The target is a GAF domain-containing protein from Alphaproteobacteria. Its site is a mostly helical surface with a hydrophobic centre and charged edges.

Target sequence: MTQDKFNAAIAQFDTAIAAARTGDEAFKALQALTEAVVGVKLFTFMSVDMAAELARRAYTSDPESYPVSGTKPLRYDSWFDIVHKARQYFVANTLEDISKVFPDYELIGSLGCGSVVNMPVVLGGELVGTLNMLHEEQYYTQERVELIRAYLSVPAKLAAAVALRAK

Starting 71-residue minibinder: MEKFKEPSKEELIEALKKVMPEEEVESITEEEYEKAAKKARELFSEGEEETPEFNLDAFPLAFRFFLRGLR

Predicted structure:
Amino acid sequence: MTQDKFNAAIAQFDTAIAAARTGDEAFKALQALTEAVVGVKLFTFMSVDMAAELARRAYTSDPESYPVSGTKPLRYDSWFDIVHKARQYFVANTLEDISKVFPDYELIGSLGCGSVVNMPVVLGGELVGTLNMLHEEQYYTQERVELIRAYLSVPAKLAAAVALRAK
Amino acid sequence: MEKFKEPSKEELIEALKKVMPEEEVESITEEEYEKAAKKARELFSEGEEETPEFNLDAFPLAFRFFLRGLR
Repeated sequence: MTQDKFNAAIAQFDTAIAAARTGDEAFKALQALTEAVVGVKLFTFMSVDMAAELARRAYTSDPESYPVSGTKPLRYDSWFDIVHKARQYFVANTLEDISKVFPDYELIGSLGCGSVVNMPVVLGGELVGTLNMLHEEQYYTQERVELIRAYLSVPAKLAAAVALRAK
Repeated sequence: MEKFKEPSKEELIEALKKVMPEEEVESITEEEYEKAAKKARELFSEGEEETPEFNLDAFPLAFRFFLRGLR
């Protein structure tokens, strides 16, 4: 029998998402839930428009290092095949493995990060973006990834829905 | 792989009473219920082969979100 040990954090998210009028407010609520459930050092959301083939960093917990951006073309690499196309989580737990996929690995490392989870977010059958969680090396163990799936996958959909509605 | 399991109406109402005033839960009309449940269900049935283990708790959260969108 699964015990719901995150009741308070979930209740706080429910209150915050109900009040959220903007994508920024929605993703701040999601960031707080993520911190309570698993912890995170760098939290970003990349919005994706698959039809236009464009992506944009729409939310960031560290605007100095990873600012909100304008749109950029999608890159059709192996990461795209896993996360955007196959809609699977990408998980890496060393800076070395991150360096094989992410050109910005040196900046990631400079922030004390060496593990990543990229969660695809789908609404109405369409991929609308990715939630990106980074922390120190070896942080996102299988146990933590399972917590992310269990407690954050649906809240991420709700935050994205608020963001799209607010446009 | 586990498939999404939508809670029964009784299970959903009980879960909602834990996080909403009982009067607000009791005021949900059949039309509101059907519309909000349909939208919440669509979040989970997007063709994904696996769902979170605590789908029951996640569904009330999504339901409340869409219910508020009707009001």

All structures and outcomes here are computed, not measured, and real binding may differ. The binder initially meets the target through its third helix (Leu43, Phe44), the following loop (Glu46, Glu48) and its fourth helix (Phe54, Ala58, Leu61, Arg64, Phe65, Arg68). Each mutant is made from, and compared with, the best design so far.

The binder edits F44L and F54A together decrease predicted affinity. Phe44 originally rests on target Val154, and Phe54 on target Ala150 and Tyr151. Smaller side chains may cover this patch less well, but the mutant cannot be placed reliably, and the two effects cannot be separated.

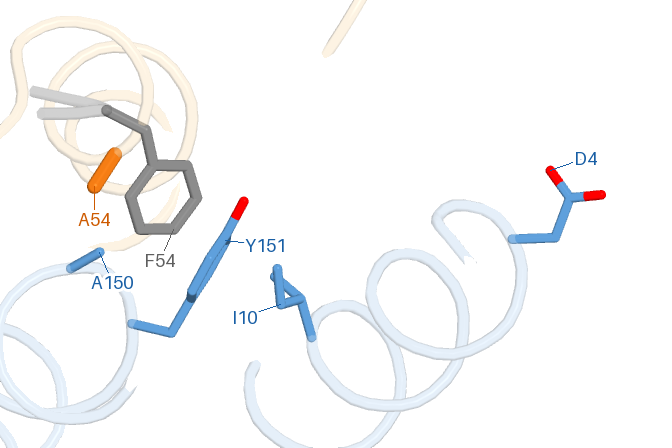
F54A is shown near target Ala150 and Tyr151, with the old side chain gray, the new one orange and target residues blue. Only one of the repeated predictions is pictured each time, with dashes for its possible hydrogen bonds; the discussion ignores those that don't recur across predictions.

With L43Y and P52V, the binder is far less likely to bind, by the model. Leu43 lies against target Lys157 and forms a backbone hydrogen bond with it, while Pro52 only grazes target Arg149 and Ser153. The mutant's position is uncertain; tyrosine may be too bulky, or losing proline may alter the start of the fourth helix.

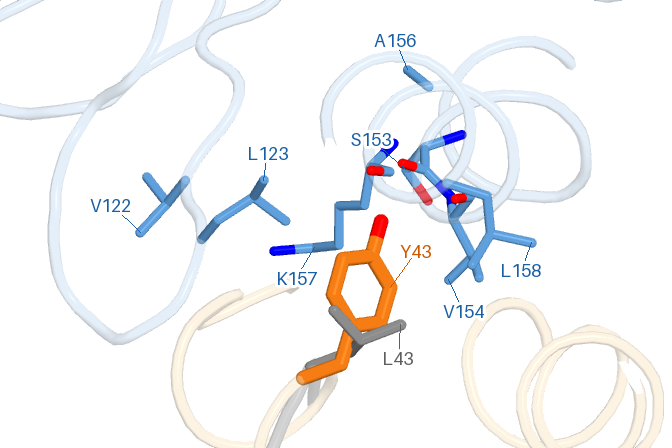
L43Y is overlaid on the earlier pose, near target Leu123, Lys157 and Leu158.

The A62V and R64N mutant underperforms in silico. Ala62 sits just within reach of target Val154 and Leu158, and Arg64 forms a salt bridge with target Asp14. No dependable complex emerges, but neutral asparagine cannot keep that bridge, and valine may also suit the helix less well.

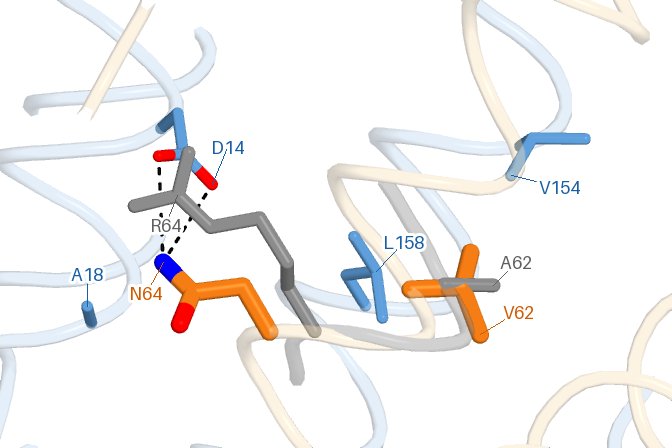
R64N and A62V appear with target Asp14, Ala18, Val154 and Leu158.

R68E alone is strongly disfavored by the calculation. Arg68 pairs with target Asp14 and leans on target Ala18. Although the new contacts are unresolved, glutamate probably turns attraction to the aspartate into repulsion.

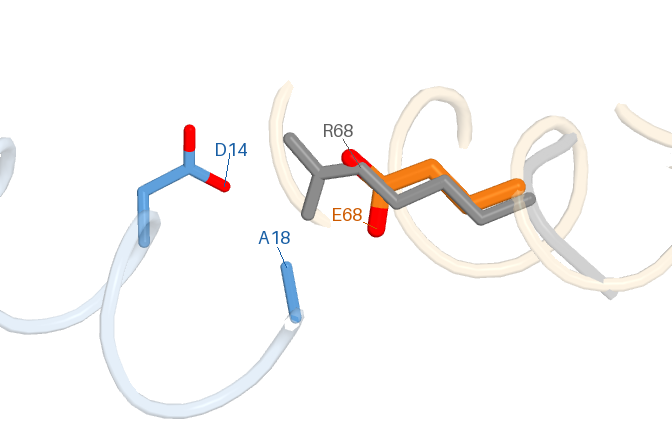
R68E is overlaid on the earlier pose beside target Asp14 and Ala18.

F65V with R68K leaves predicted affinity about the same. Phe65 covers target Leu158, Ala161, Val162 and Arg165; in a shifted pose, valine meets target Ile17 and Leu158, and binder Phe66 takes over the Ala161 contact. Lys68 lacks the bridge to target Asp14 and approaches the target's like-charged Arg21. The repacking may offset these costs.

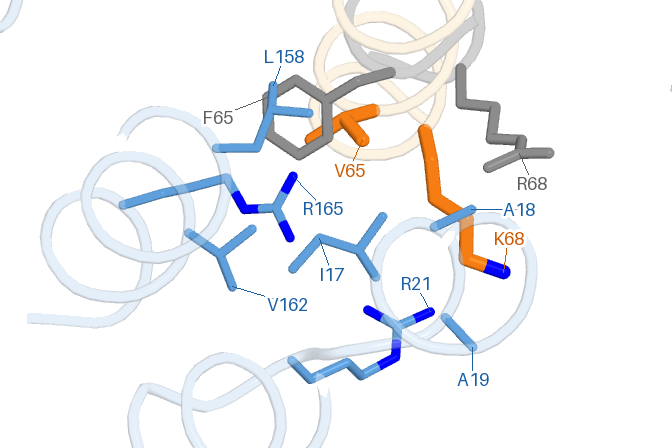
F65V and R68K appear with target Ile17, Arg21, Leu158 and Arg165.

Combining L43E and E50Q decreases predicted affinity sharply. Glu50 has no stable partner on the target, so suspicion falls on the loss of Leu43's nonpolar contact with target Lys157. This remains tentative, since the edits come together and yield no trustworthy pose.

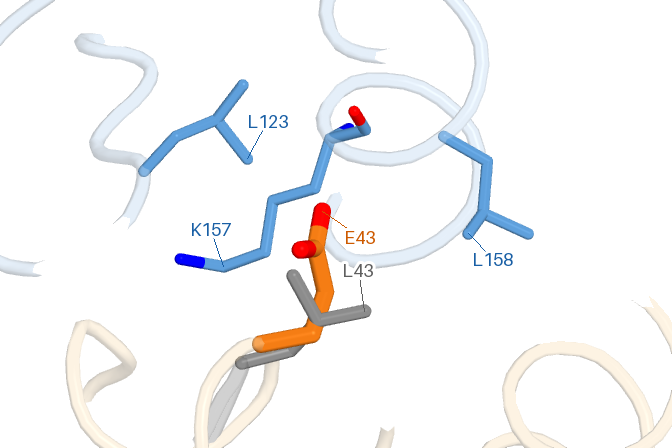
L43E is overlaid on the earlier pose, near target Leu123, Lys157 and Leu158.

The F54A and A58M mutant outperforms the starting design in silico by a wide margin and becomes the best design so far. Where Ala58 touches only target Val154, methionine also reaches target Ile10, Tyr151 and Pro155. Ala54 keeps the contacts with target Ala150 and Tyr151, and the pose shifts, with binder Asp57 settling against that tyrosine. The long, flexible methionine plausibly fills a hydrophobic hollow while the smaller residue at 54 makes room, though neither edit is tested alone.

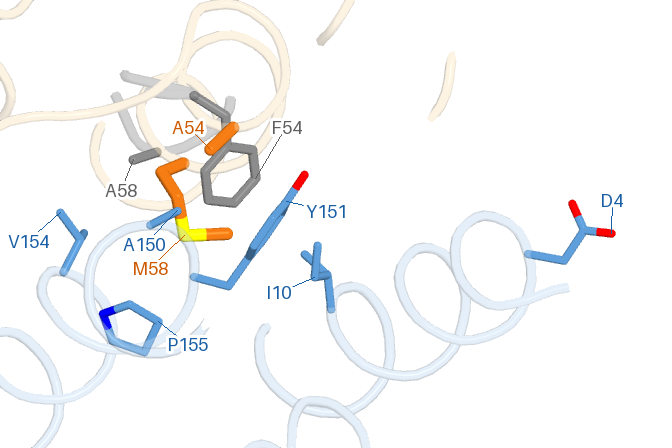
F54A and A58M appear with target Ile10, Ala150, Tyr151, Val154 and Pro155.

E50F increases predicted affinity and is carried forward. Glutamate in this binder loop hardly reaches target Ala150 and Val154, whereas phenylalanine lies against both, and its ring probably suits their nonpolar side chains better. Binder Met1 also gains contact with target Glu146, while Glu46 loses its hydrogen bond to the backbone of target Gly124.

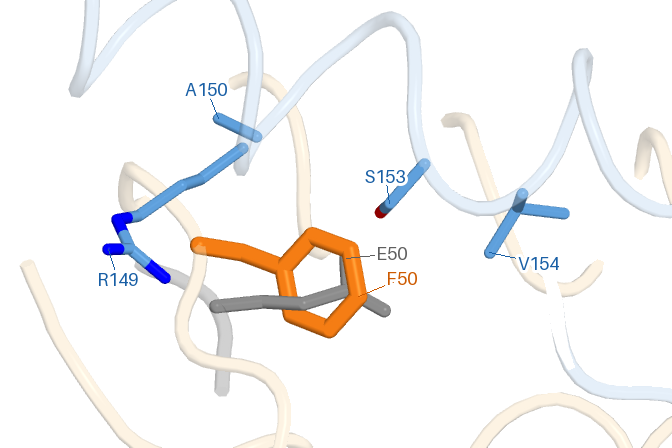
E50F appears with target Arg149, Ala150, Ser153 and Val154.

The pair M1Y and A54T is disfavored by the calculation. Tyr1 touches target Glu146 as methionine does, Thr54 retains target Ala150 and Tyr151, and binder Asp57 even gains a hydrogen bond to the latter. These contacts do not explain the decline.

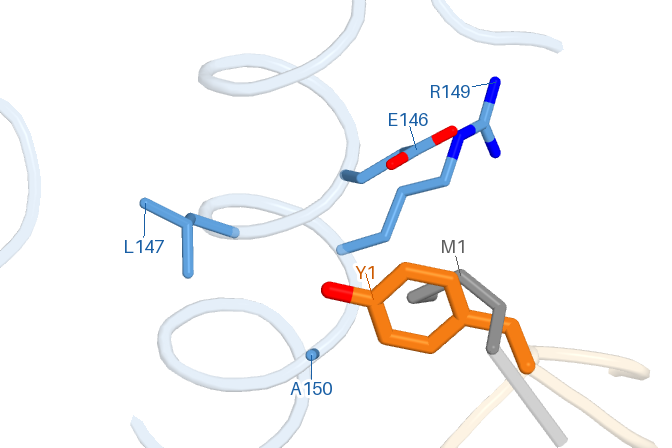
M1Y appears with target Glu146, Leu147, Arg149 and Ala150.

A mutant carrying F50L and F66A is about as likely to bind, by the model, and is not kept. Leu50 holds target Ala150 but loses target Val154, suggesting that a smaller hydrophobic residue can serve. Phe66 only brushes target Arg165, so alanine has little contact to lose.

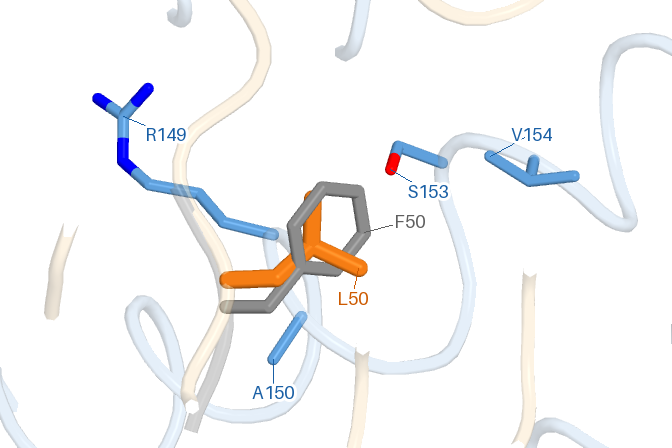
F50L is drawn beside target Ala150 and Val154.

E49Q and F65W make no appreciable difference in silico. Binder position 49 stays at the fringe of the site. Trp65 retains target Ile17, Leu158 and Val162 but gives up target Ala161 and Arg165, so the larger ring seems to add no useful coverage.

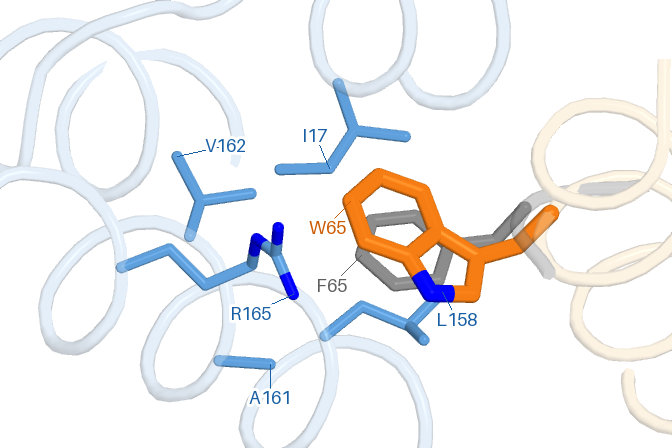
F65W appears with target Ile17, Leu158, Ala161, Val162 and Arg165.

After L43I and E49I, predicted affinity is essentially unchanged. Ile43 preserves the packing and backbone hydrogen bond with target Lys157 and trades target Leu158 for Val154, while Ile49 remains peripheral. Set beside the tyrosine and glutamate mutants, this suggests that position 43 prefers a medium-sized aliphatic side chain.

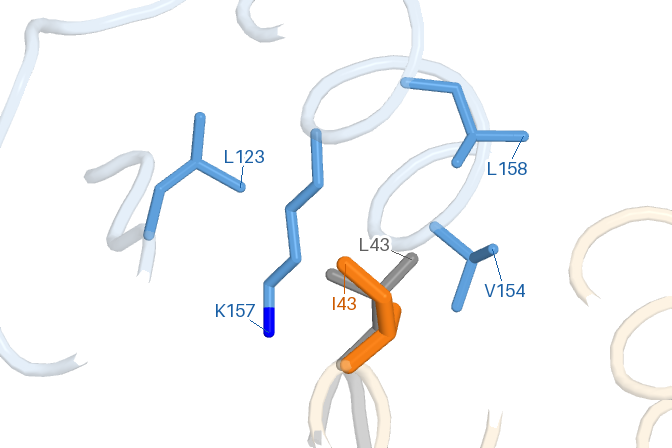
L43I appears with target Leu123, Val154, Lys157 and Leu158.

D57L with P60T is favored by the calculation, and both edits are kept. Asp57 lies against target Ile10 and the target's like-charged Asp4; leucine instead fits against target Asn7, Ile10 and Tyr151. Binder Leu61 extends to target Ile10 and Pro155. Relief of repulsion and better nonpolar packing are likely causes, although position 60, which has no lasting target contact before or after, could act through the shape of the helix.

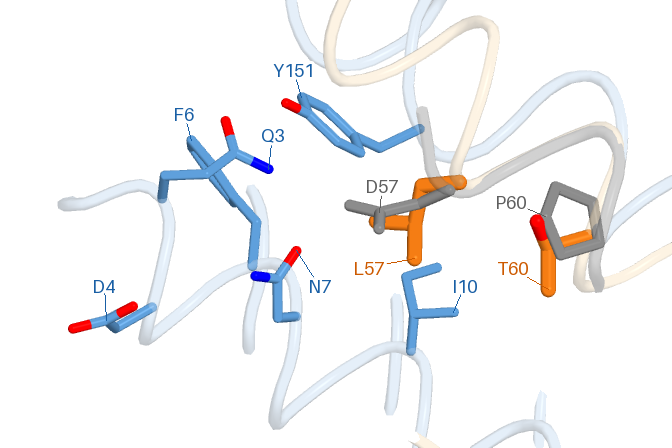
D57L and P60T appear with target Asp4, Asn7, Ile10 and Tyr151.

The E46D and L61S mutant performs on a par with the best design so far in silico. Glu46 bridges to target Arg87, whereas Asp46 pairs with target Lys157, which binder Glu48 releases. Ser61 gives up leucine's contacts with target Ile10, Phe13, Pro155 and Leu158 but hydrogen-bonds to target Asp14. That bond may compensate in part, yet the contacts do not fully explain the tolerance.

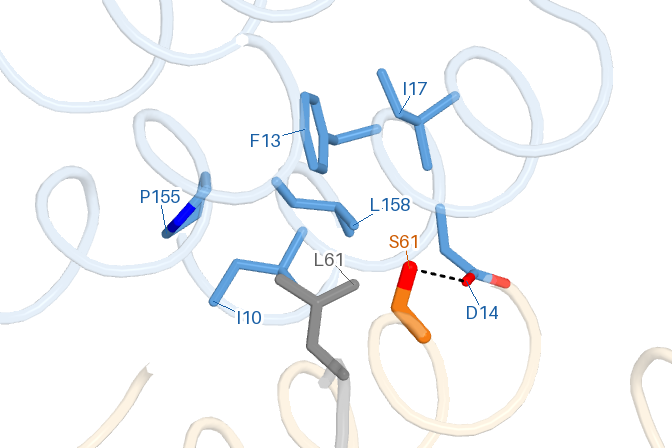
L61S appears with target Ile10, Phe13, Asp14, Pro155 and Leu158.

F44K together with R68V makes the binder much less likely to bind, by the model. Lys44 loses phenylalanine's hold on target Val154 and only skims target Lys157, while Val68 loses arginine's contacts with target Asp14 and Ala18. Binder Glu46 also parts from target Arg87. Lost hydrophobic cover, lost charge pairing or both may be responsible.

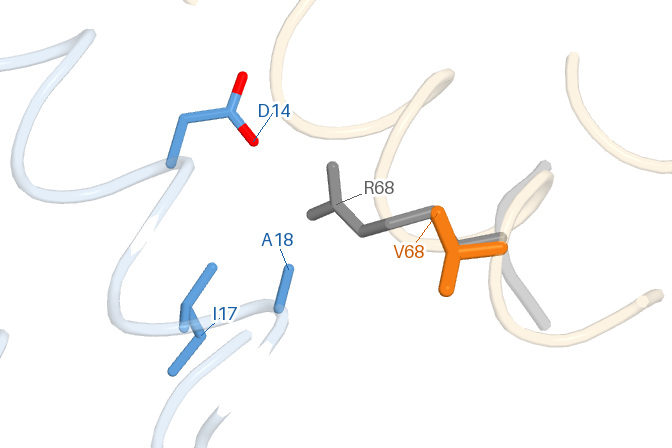
R68V appears with target Asp14, Ile17 and Ala18.

L57M and F65Y are neither favored nor disfavored as a pair by the calculation. Met57 keeps leucine's contacts with target Asn7, Ile10 and Tyr151. Tyr65 retains target Leu158 and Val162 and hydrogen-bonds to target Arg165, perhaps balancing the packing lost at target Ile17 and Ala161.

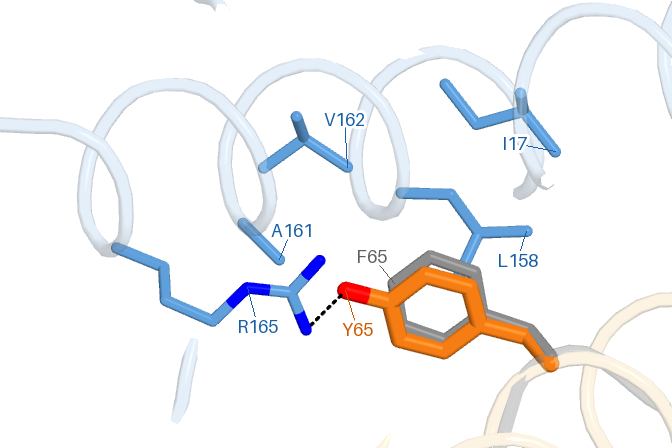
F65Y appears with target Ile17, Leu158, Val162 and Arg165.

The best design overall carries E50F, F54A, D57L, A58M and P60T. Its predicted affinity is far above that of the start, and its interface is modelled with confidence.

Final sequence: MEKFKEPSKEELIEALKKVMPEEEVESITEEEYEKAAKKARELFSEGEEFTPEANLLMFTLAFRFFLRGLR

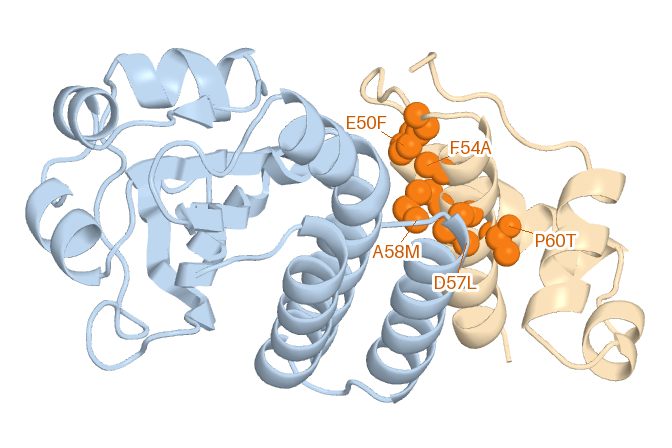
The final complex shows the target in pale blue, the binder in pale orange and side chains that differ from the start as orange spheres.

Against this target, the predictions favor a binder helix that lays nonpolar side chains across the target's Ile10, Tyr151, Val154, Pro155 and Leu158. On the binder, that means methionine at 58 paired with alanine at 54, leucine or methionine at 57 (both tested with Thr60), and phenylalanine or leucine at loop position 50. Leucine or isoleucine at 43 and phenylalanine at 44 cover the flank at target Val154 and Lys157, while binder Arg64 and Arg68 pair with target Asp14. Binder Leu61 and Phe65 make broad contacts but tolerate replacement in the combinations tried.

The predictions most directly disfavor an acid at 68, near target Asp14. Paired edits also argue against an acid at 57, near target Asp4, a charged or aromatic residue at 43, and giving up binder Phe44 or Arg64.